The nanobody in this exercise covers a helical face of its target, an acylphosphatase from unclassified Candidatus Peregrinibacteria, along with a neighbouring strand. All structures and outcomes here are model predictions, unverified by experiment.

Target sequence: MPAYKLKIHGKVQGVFYRDFARKQAEALDISGWAKNDSDGTVTAYIQGEEDKIDYFLVLLWSGPEASKVQNIQKEPSVEDPMITLFEIRYD

Starting nanobody: DVQLQASGGGSVQAGGSLRLSCVASQNIYSISMMGWYRQVPGSQRERVALIVGSYAEYAGSVEGRFTISRDNAKNSIYLQMNNLKPEDSAVYYCRANFGGDYWGQGTQVTVSS

Backbone model:
């Protein structure tokens, strides 16, 4: 199953971005996590079917109404079978 | 490194159509996001449309009038712009996000009333 690590730039903290990501991931059977980083970005790990990941990325580029996504860096990663849900991680 | 060449701009009357093209210097299979943005002098560049895989999303102001598409064999994306309005006048830029963030030089669209 494809897996990716994302770094999301823009106005993406304090705007319910991670909650938005969790809701969309649950609807698309994408597992992983999202967390706020101290540099103002959101880091995420995602795994799921490639077609569903493509749609999820379209939604992440749009983001919730209060957000402004400037960039999403996507890098291949390794599937983790122990991760079965999408969770919000806190610093 | 990806180079992008945008073309297809020009002048049309309101209600007309134009088709923009953007050719990438590399295979676009692995490009995670491609899109079209536009900028009016004195304003920030705004997103018009984007495509990831086979999925597209549009700004509300152009939905139903503009269509983004991709042709992987030609390493190209397109923007079909129908029912053009004077407020669509801008420089249009294509963008590719693939490890890095890449922009074309832009193509001018001018819509006269």
């Amino acid at each position: 199953m494809p897996a990716y690590k994302l770094k999301i730039h823009g106005k993406v903290q304090g705007v319910f971005y991670r909650d938005f990501a969790r809701k969309q991931a649950e609807a698309l059977d994408i597992s992983g996590w999202a967390k706020n980083d101290s540099d103002g970005t959101v880091t995420a790990y995602i795994q799921g079917e490639e077609d569903k990941i493509d749609y999820f990325l379209v939604l992440l580029w749009s983001g919730p109404e209060a957000s402004k996504v400037q960039n999403i860096q996507k890098e291949p990663s390794v599937e983790d079978p122990m991760i079965t849900l999408f969770e919000i991680r806190y610093d | 490194d990806v180079q992008l060449q945008a073309s297809g701009g020009g002048s049309v009357q309101a209600g007309g159509s134009l088709r923009l093209s953007c050719v990438a210097s590399q295979n676009i299979y692995s490009i995670s996001m491609m899109g079209w943005y536009r900028q009016v002098p004195g304003s920030q560049r705004e997103r018009v449309a984007l495509i990831v895989g086979s999925y597209a999303e549009y700004a509300g102001s152009v939905e139903g009038r503009f269509t983004i598409s991709r042709d992987n064999a030609k390493n190209s994306i397109y923007l079909q712009m129908n029912n053009l309005k004077p407020e669509d006048s801008a420089v249009y830029y294509c963008r590719a996000n693939f490890g890095g963030d890449y922009w074309g030089q832009g193509t001018q669209v001018t819509v006269s009333s």

Numbering is sequential along each chain, not by an antibody scheme. Each round mutates the template, the best binder so far.

Problem 1. Binder Val52, in CDR2, rests against target Asp54, Leu57 and Val58, while binder Ser54 grazes target Asp51. Is V52N with S54H predicted to strengthen or weaken the complex?

Solution. Weaken it greatly, so the template stays. The model cannot place this variant reliably. Polar asparagine may suit the hydrophobic patch poorly, though the histidine could contribute.

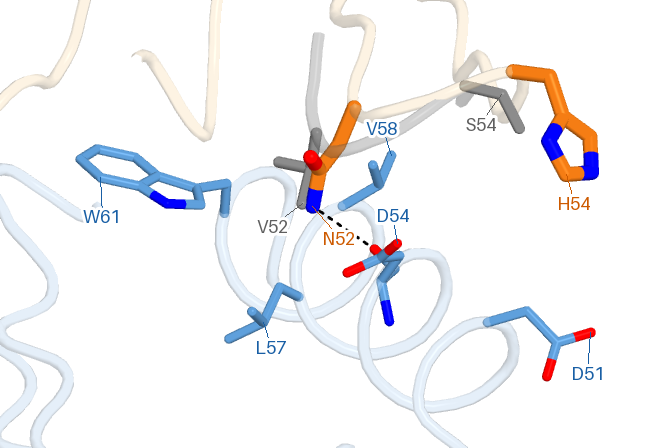
V52N and S54H near target Asp51, Asp54, Leu57, Val58 and Trp61, with old side chains gray, new ones orange and target residues blue. Only one of the repeated predictions is pictured each time, with dashes for its possible hydrogen bonds; the description keeps to bonds found in a majority of the models.

Problem 2. Binder Ser32 touches target Lys74, binder Ser54 grazes target Asp51, and binder Glu57 contacts target Val58 and hydrogen-bonds to Ser62. Does predicted binding survive S32D, S54R and E57D intact?

Solution. Yes, and it improves, making this the template. Binder Asp32 and Arg54 form salt bridges with target Lys74 and Asp51 respectively, and the shorter Asp57 keeps the hydrogen bond. Matched charges may help, but no mutation can claim sole credit.

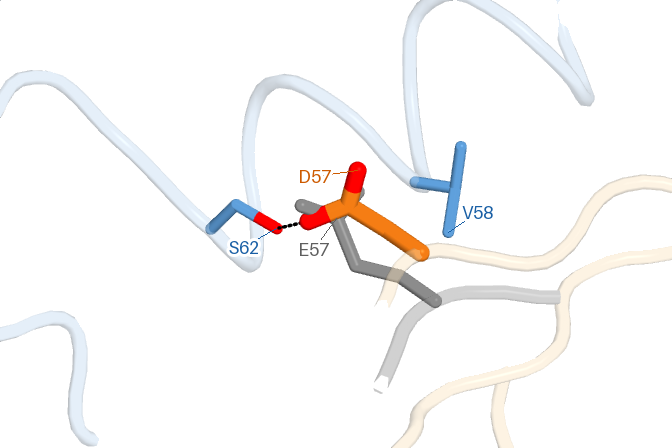
E57D beside target Val58 and Ser62.

Problem 3. Binder Leu50 lies against target Trp61. Binder Tyr55 covers target Asp51, Asp54 and Tyr55, hydrogen-bonding to Asp51. Label L50F with Y55T a predicted gain, loss or neutral change in binding.

Solution. A large loss. Phe50 additionally reaches target Val58, but Thr55 touches only target Tyr55 and Val58, and binder Arg54 loses its salt bridge. Threonine is probably too small to replace the ring.

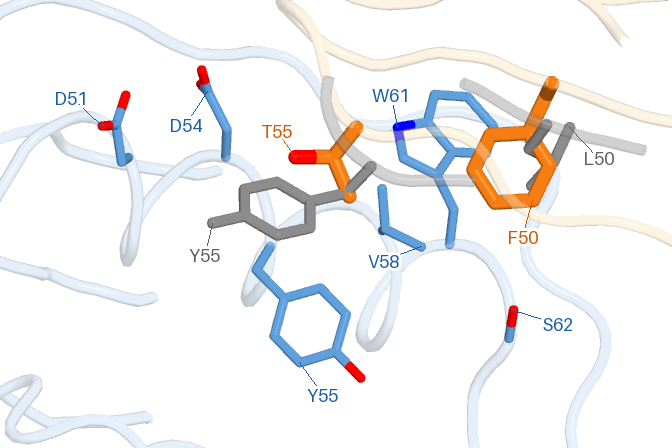
Y55T and L50F with target Asp51, Asp54, Tyr55, Val58, Trp61 and Ser62.

Problem 4. Binder Arg54 pairs with target Asp51, and binder Asp57 hydrogen-bonds to target Ser62. Choose one predicted label for R54E with D57S: beneficial, detrimental or neutral.

Solution. Neutral, and the template stays. Glu54 makes no lasting contact, while Ser57 preserves the hydrogen bond. The salt bridge appears dispensable, at least alongside this small polar residue.

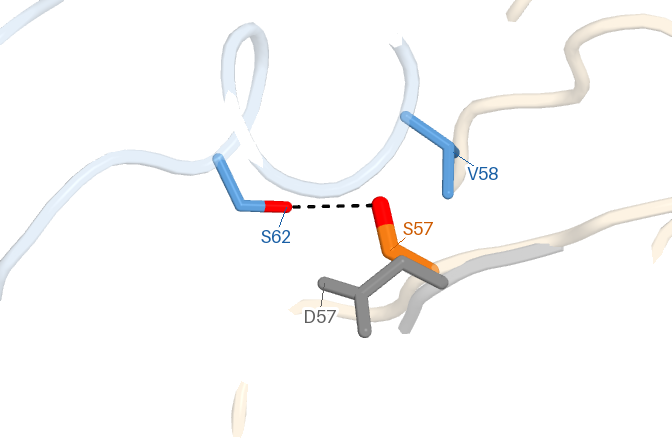
D57S beside target Val58 and Ser62.

Problem 5. Binder Gly53 brushes target Asp54, and binder Asp57 bonds to target Ser62. In CDR3, Arg95 contacts target Trp61 and hydrogen-bonds to the Gln70 backbone. Is the G53A, D57M, R95Q variant predicted to bind worse than the template?

Solution. Yes, it is worse. Ala53 touches target Asp54 and Met57 spreads over target Val58, Leu59 and Ser62, but Gln95 disengages. The added packing probably cannot repay the hydrogen bonds lost at binder positions 57 and 95.

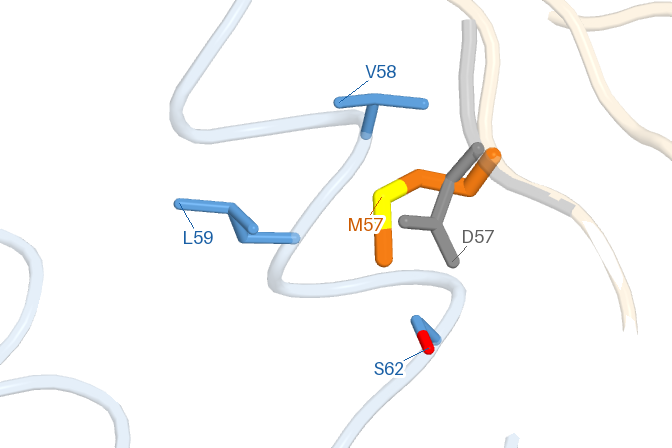
D57M against target Val58, Leu59 and Ser62.

Problem 6. Binder Gly53 brushes target Asp54, and binder Asp101 has no stable partner. Is G53R with D101E expected to strengthen or weaken the complex?

Solution. Strengthen it, and both carry forward. Arg53 lies against target Asp54, and Glu101 skims target Gln70. Binder Asp57 gains contact with target Val58 and Leu59, although the Lys74 salt bridge and binder Tyr55's hydrogen bond disappear. A positive charge beside an aspartate plausibly helps.

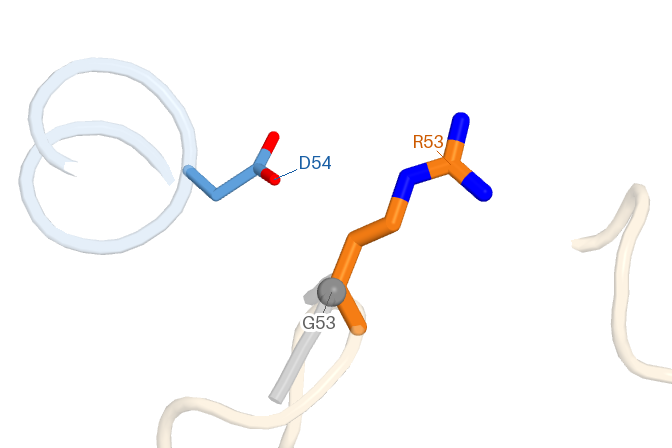
G53R beside target Asp54.

Problem 7. Binder Asp32 and Ile51 lightly touch target Trp61 and Val58 respectively, while binder Tyr55 covers target Asp51, Asp54 and Tyr55. Does modelled binding survive D32K, I51S and Y55T intact?

Solution. No, it weakens sharply. Lys32 hydrogen-bonds to target Asn71 and the Ile72 backbone, and Ser51 remains marginal. Thr55 and binder Arg54 both lose hold of target Asp51, and binder Gln44 releases target Lys68. Removing the tyrosine is again a likely cause.

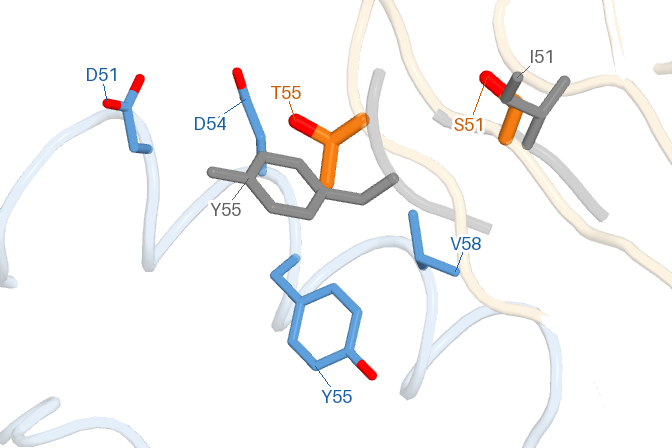
Y55T and I51S near target Asp51, Asp54, Tyr55 and Val58.

Problem 8. Binder Leu50 contacts target Trp61 and Ser62, binder Tyr55 covers target Asp51, Asp54 and Tyr55, and binder Asp57 meets target Val58, Leu59 and Ser62. Label L50D, Y55K and D57E together a computed gain, loss or neutral change.

Solution. A large loss, with no dependable binding position. Putting charges where leucine and tyrosine packed is probably costly, since burying a charge strips away its water.

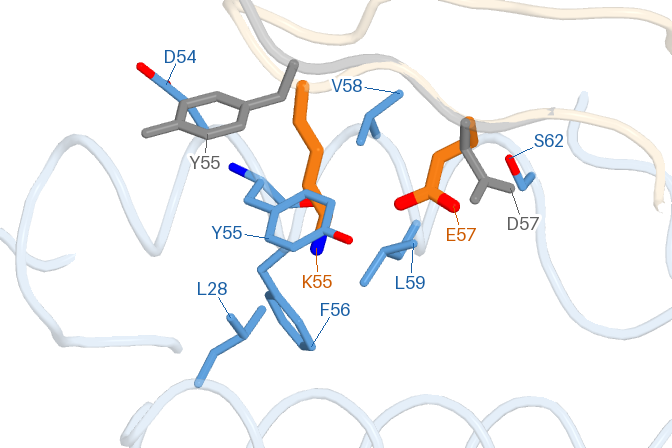
Y55K and D57E, laid onto the earlier design's pose, near target Asp54, Tyr55, Val58, Leu59 and Ser62.

Problem 9. Binder Ser30 has no lasting target contact, and binder Gly99 grazes target Asn71. Are S30T and G99N together predicted to be beneficial, detrimental or neutral?

Solution. Detrimental. Neither new residue engages the target, though binder Asn97 gains a hydrogen bond to target Asn71. The contacts do not explain the decline.

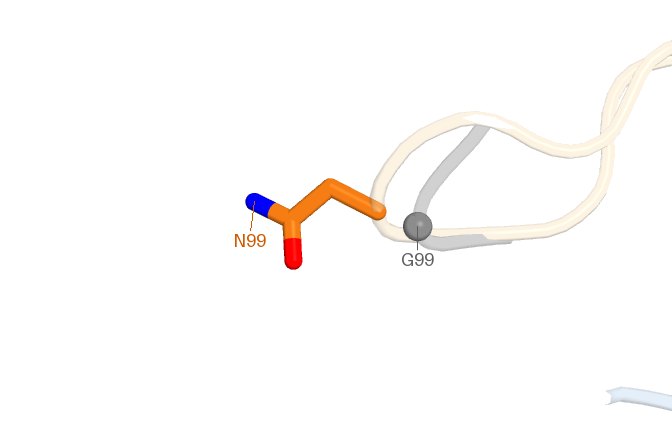
G99N, with no target residue close enough to draw.

Problem 10. Binder Arg54 pairs with target Asp51, and binder Asp57 touches target Val58 and Leu59 while bonding to Ser62. Is the R54S, D57E variant expected to bind worse than the template?

Solution. Yes, far worse. Ser54 disengages, Glu57 keeps its neighbours but loses the hydrogen bond, and CDR3 loses some bonds to the target strand's backbone. Since round 4 tolerates removing Arg54, the longer glutamate is the likelier cause, although it did bond to target Ser62 in the starting design.

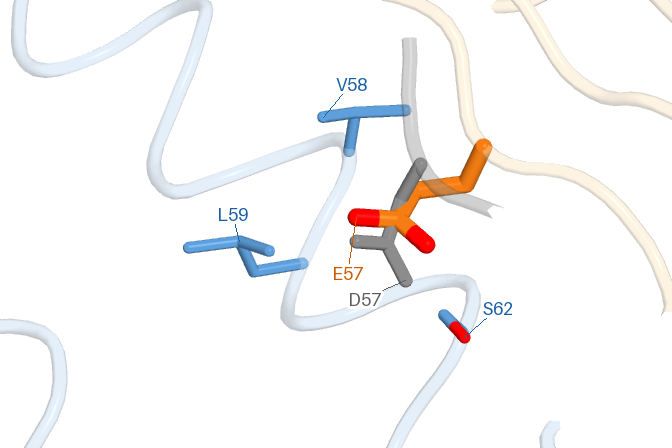
D57E beside target Val58, Leu59 and Ser62.

Problem 11. Binder Asp32 brushes target Trp61, and binder Leu50 contacts that ring and Ser62. Binder Asn97 touches the ring too and hydrogen-bonds to the target's Gln70 backbone. Are D32A, L50I and N97L predicted to strengthen or weaken the complex?

Solution. Weaken it severely, leaving the pose uncertain. Leucine cannot supply asparagine's side-chain hydrogen bond, and isoleucine's different branching may fit poorly against the tryptophan.

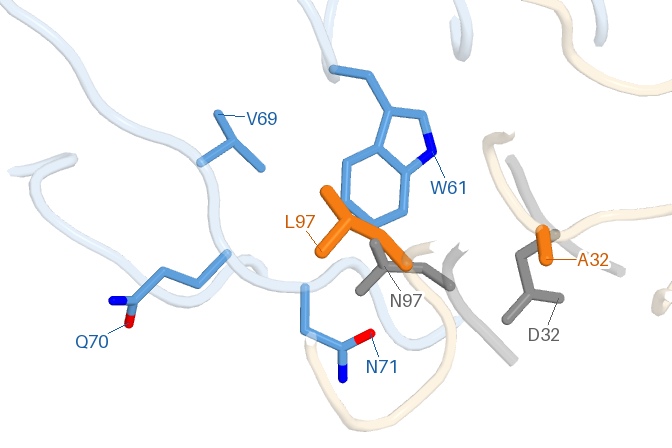
N97L and D32A near target Trp61, Val69, Gln70 and Asn71.

Problem 12. Binder Arg95 hydrogen-bonds to the backbone of target Val69 and Gln70, and binder Glu101 skims Gln70. Does computed binding survive R95G and E101D intact?

Solution. No, it falls steeply. Neither replacement holds the target. Because E101D merely restores the starting residue, the missing arginine is the stronger suspect, consistent with round 5.

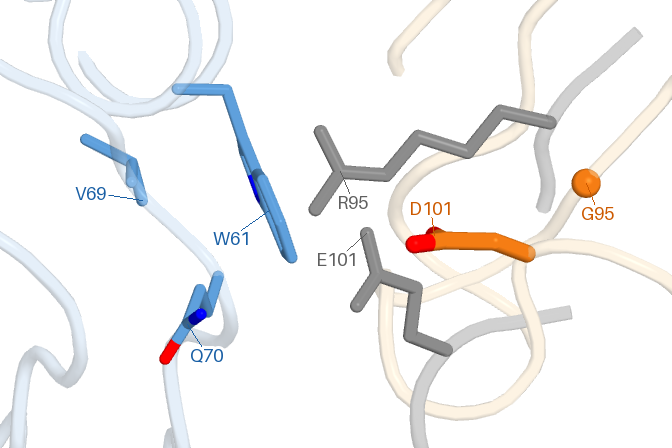
R95G and E101D near target Trp61, Val69 and Gln70.

Problem 13. Binder Ile51 and Glu101 graze target Val58 and Gln70 respectively, while binder Tyr55 covers target Asp51, Asp54 and Tyr55. Label I51M, Y55I and E101Y together a predicted gain, loss or neutral change.

Solution. A large loss, with no trustworthy placement. Hydrophobicity alone may not replace tyrosine's flat ring, though the other mutations could share the blame.

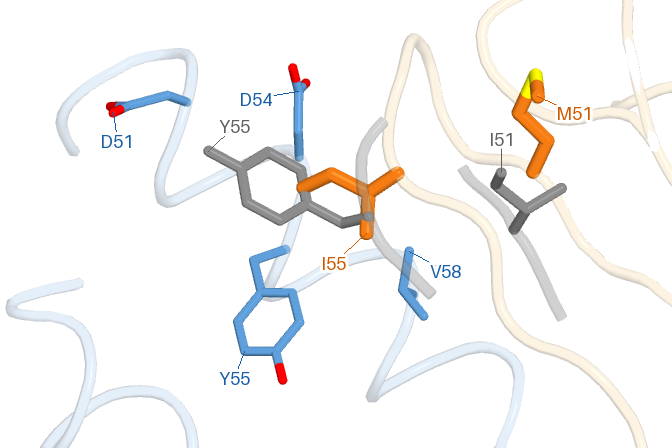
Y55I and I51M near target Asp51, Asp54, Tyr55 and Val58.

Problem 14. Neither binder Tyr29 in CDR1 nor Phe98 in CDR3 steadily touches the target. Choose one predicted label for Y29D with F98K: beneficial, detrimental or neutral.

Solution. Beneficial, and this becomes the template. Neither new residue holds the target either, so contacts leave the gain unexplained.

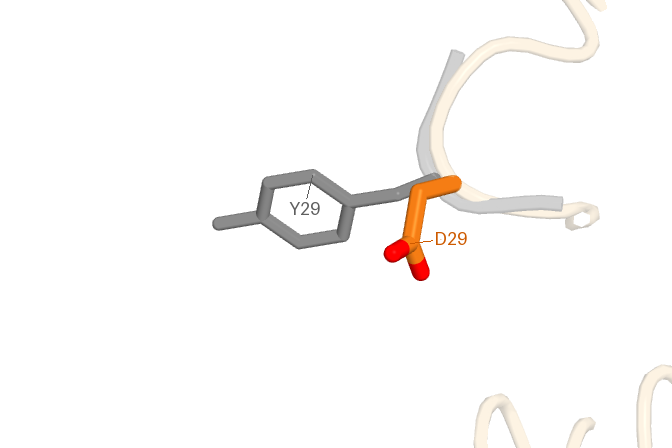
Y29D, with no target residue close enough to draw.

Problem 15. Binder Arg53 now forms a salt bridge with target Asp54, and binder Asp57 meets target Val58, Leu59 and Ser62. Is the R53Y, D57Q variant predicted to bind worse than the template?

Solution. Yes, much worse. Tyr53 still touches target Asp54 but lacks the charge, and Gln57 touches only target Ser62, without hydrogen-bonding. Both lost polar interactions probably matter.

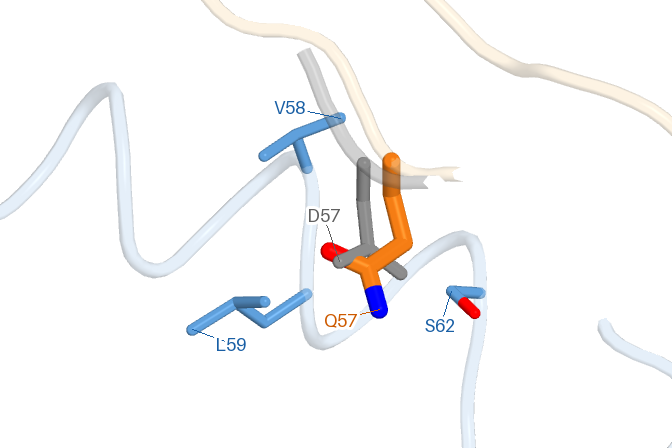
D57Q near target Val58, Leu59 and Ser62.

Problem 16. Binder Val52 rests on target Leu57 and Val58, binder Arg53 pairs with target Asp54, and binder Ala56 brushes target Tyr55 and Val58. Are V52L, R53H and A56L expected to strengthen or weaken the complex?

Solution. Weaken it greatly. The leucines find no new partners, and His53 scarcely reaches target Asp54. The lost salt bridge is a likely cause, perhaps with crowding from the added bulk.

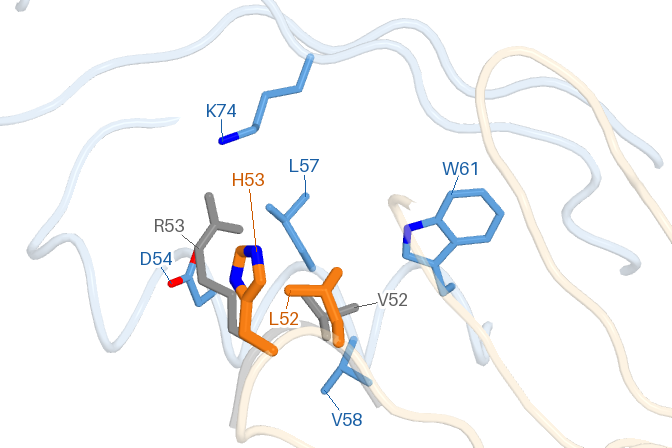
V52L and R53H near target Asp54, Leu57, Val58, Trp61 and Lys74.

The best design comes from round 14 and carries Y29D, S32D, G53R, S54R, E57D, F98K and D101E. It is predicted to bind far better than the start, with a confidently modelled interface.

Final nanobody: DVQLQASGGGSVQAGGSLRLSCVASQNIDSIDMMGWYRQVPGSQRERVALIVRRYADYAGSVEGRFTISRDNAKNSIYLQMNNLKPEDSAVYYCRANKGGEYWGQGTQVTVSS

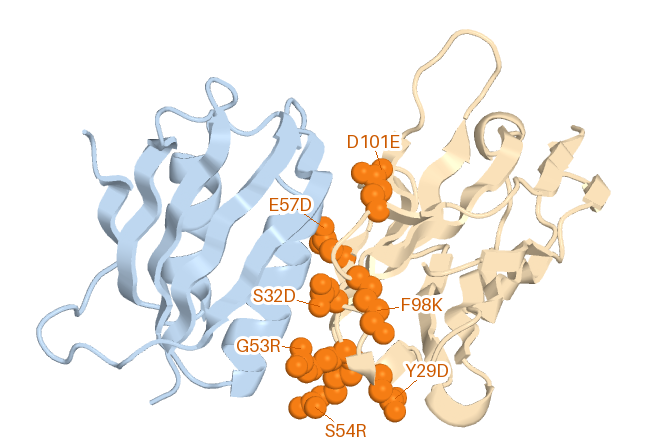
The final complex, with the target pale blue, the binder pale orange and side chains that differ from the start as orange spheres.

For this target, the predictions favor hydrophobic cover of Leu57, Val58 and Trp61, supplied by binder Val52, Leu50 and Met33. At the helix's acidic end, they favor binder Arg53 against target Asp54 and an aromatic ring at binder position 55, while binder Arg54 seems more replaceable. Binder position 57 appears best as a short hydrogen-bonding residue, aspartate or serine, facing target Ser62. Along the strand, binder Arg95 and Asn97 bond to the target backbone, and binder Gln44 to target Lys68.

The predictions discourage polar or charged residues at binder positions 50 and 52, longer side chains at 57, and replacing binder Arg53, Tyr55, Arg95 or Asn97. Because every round combines mutations, these preferences for individual positions remain inferences.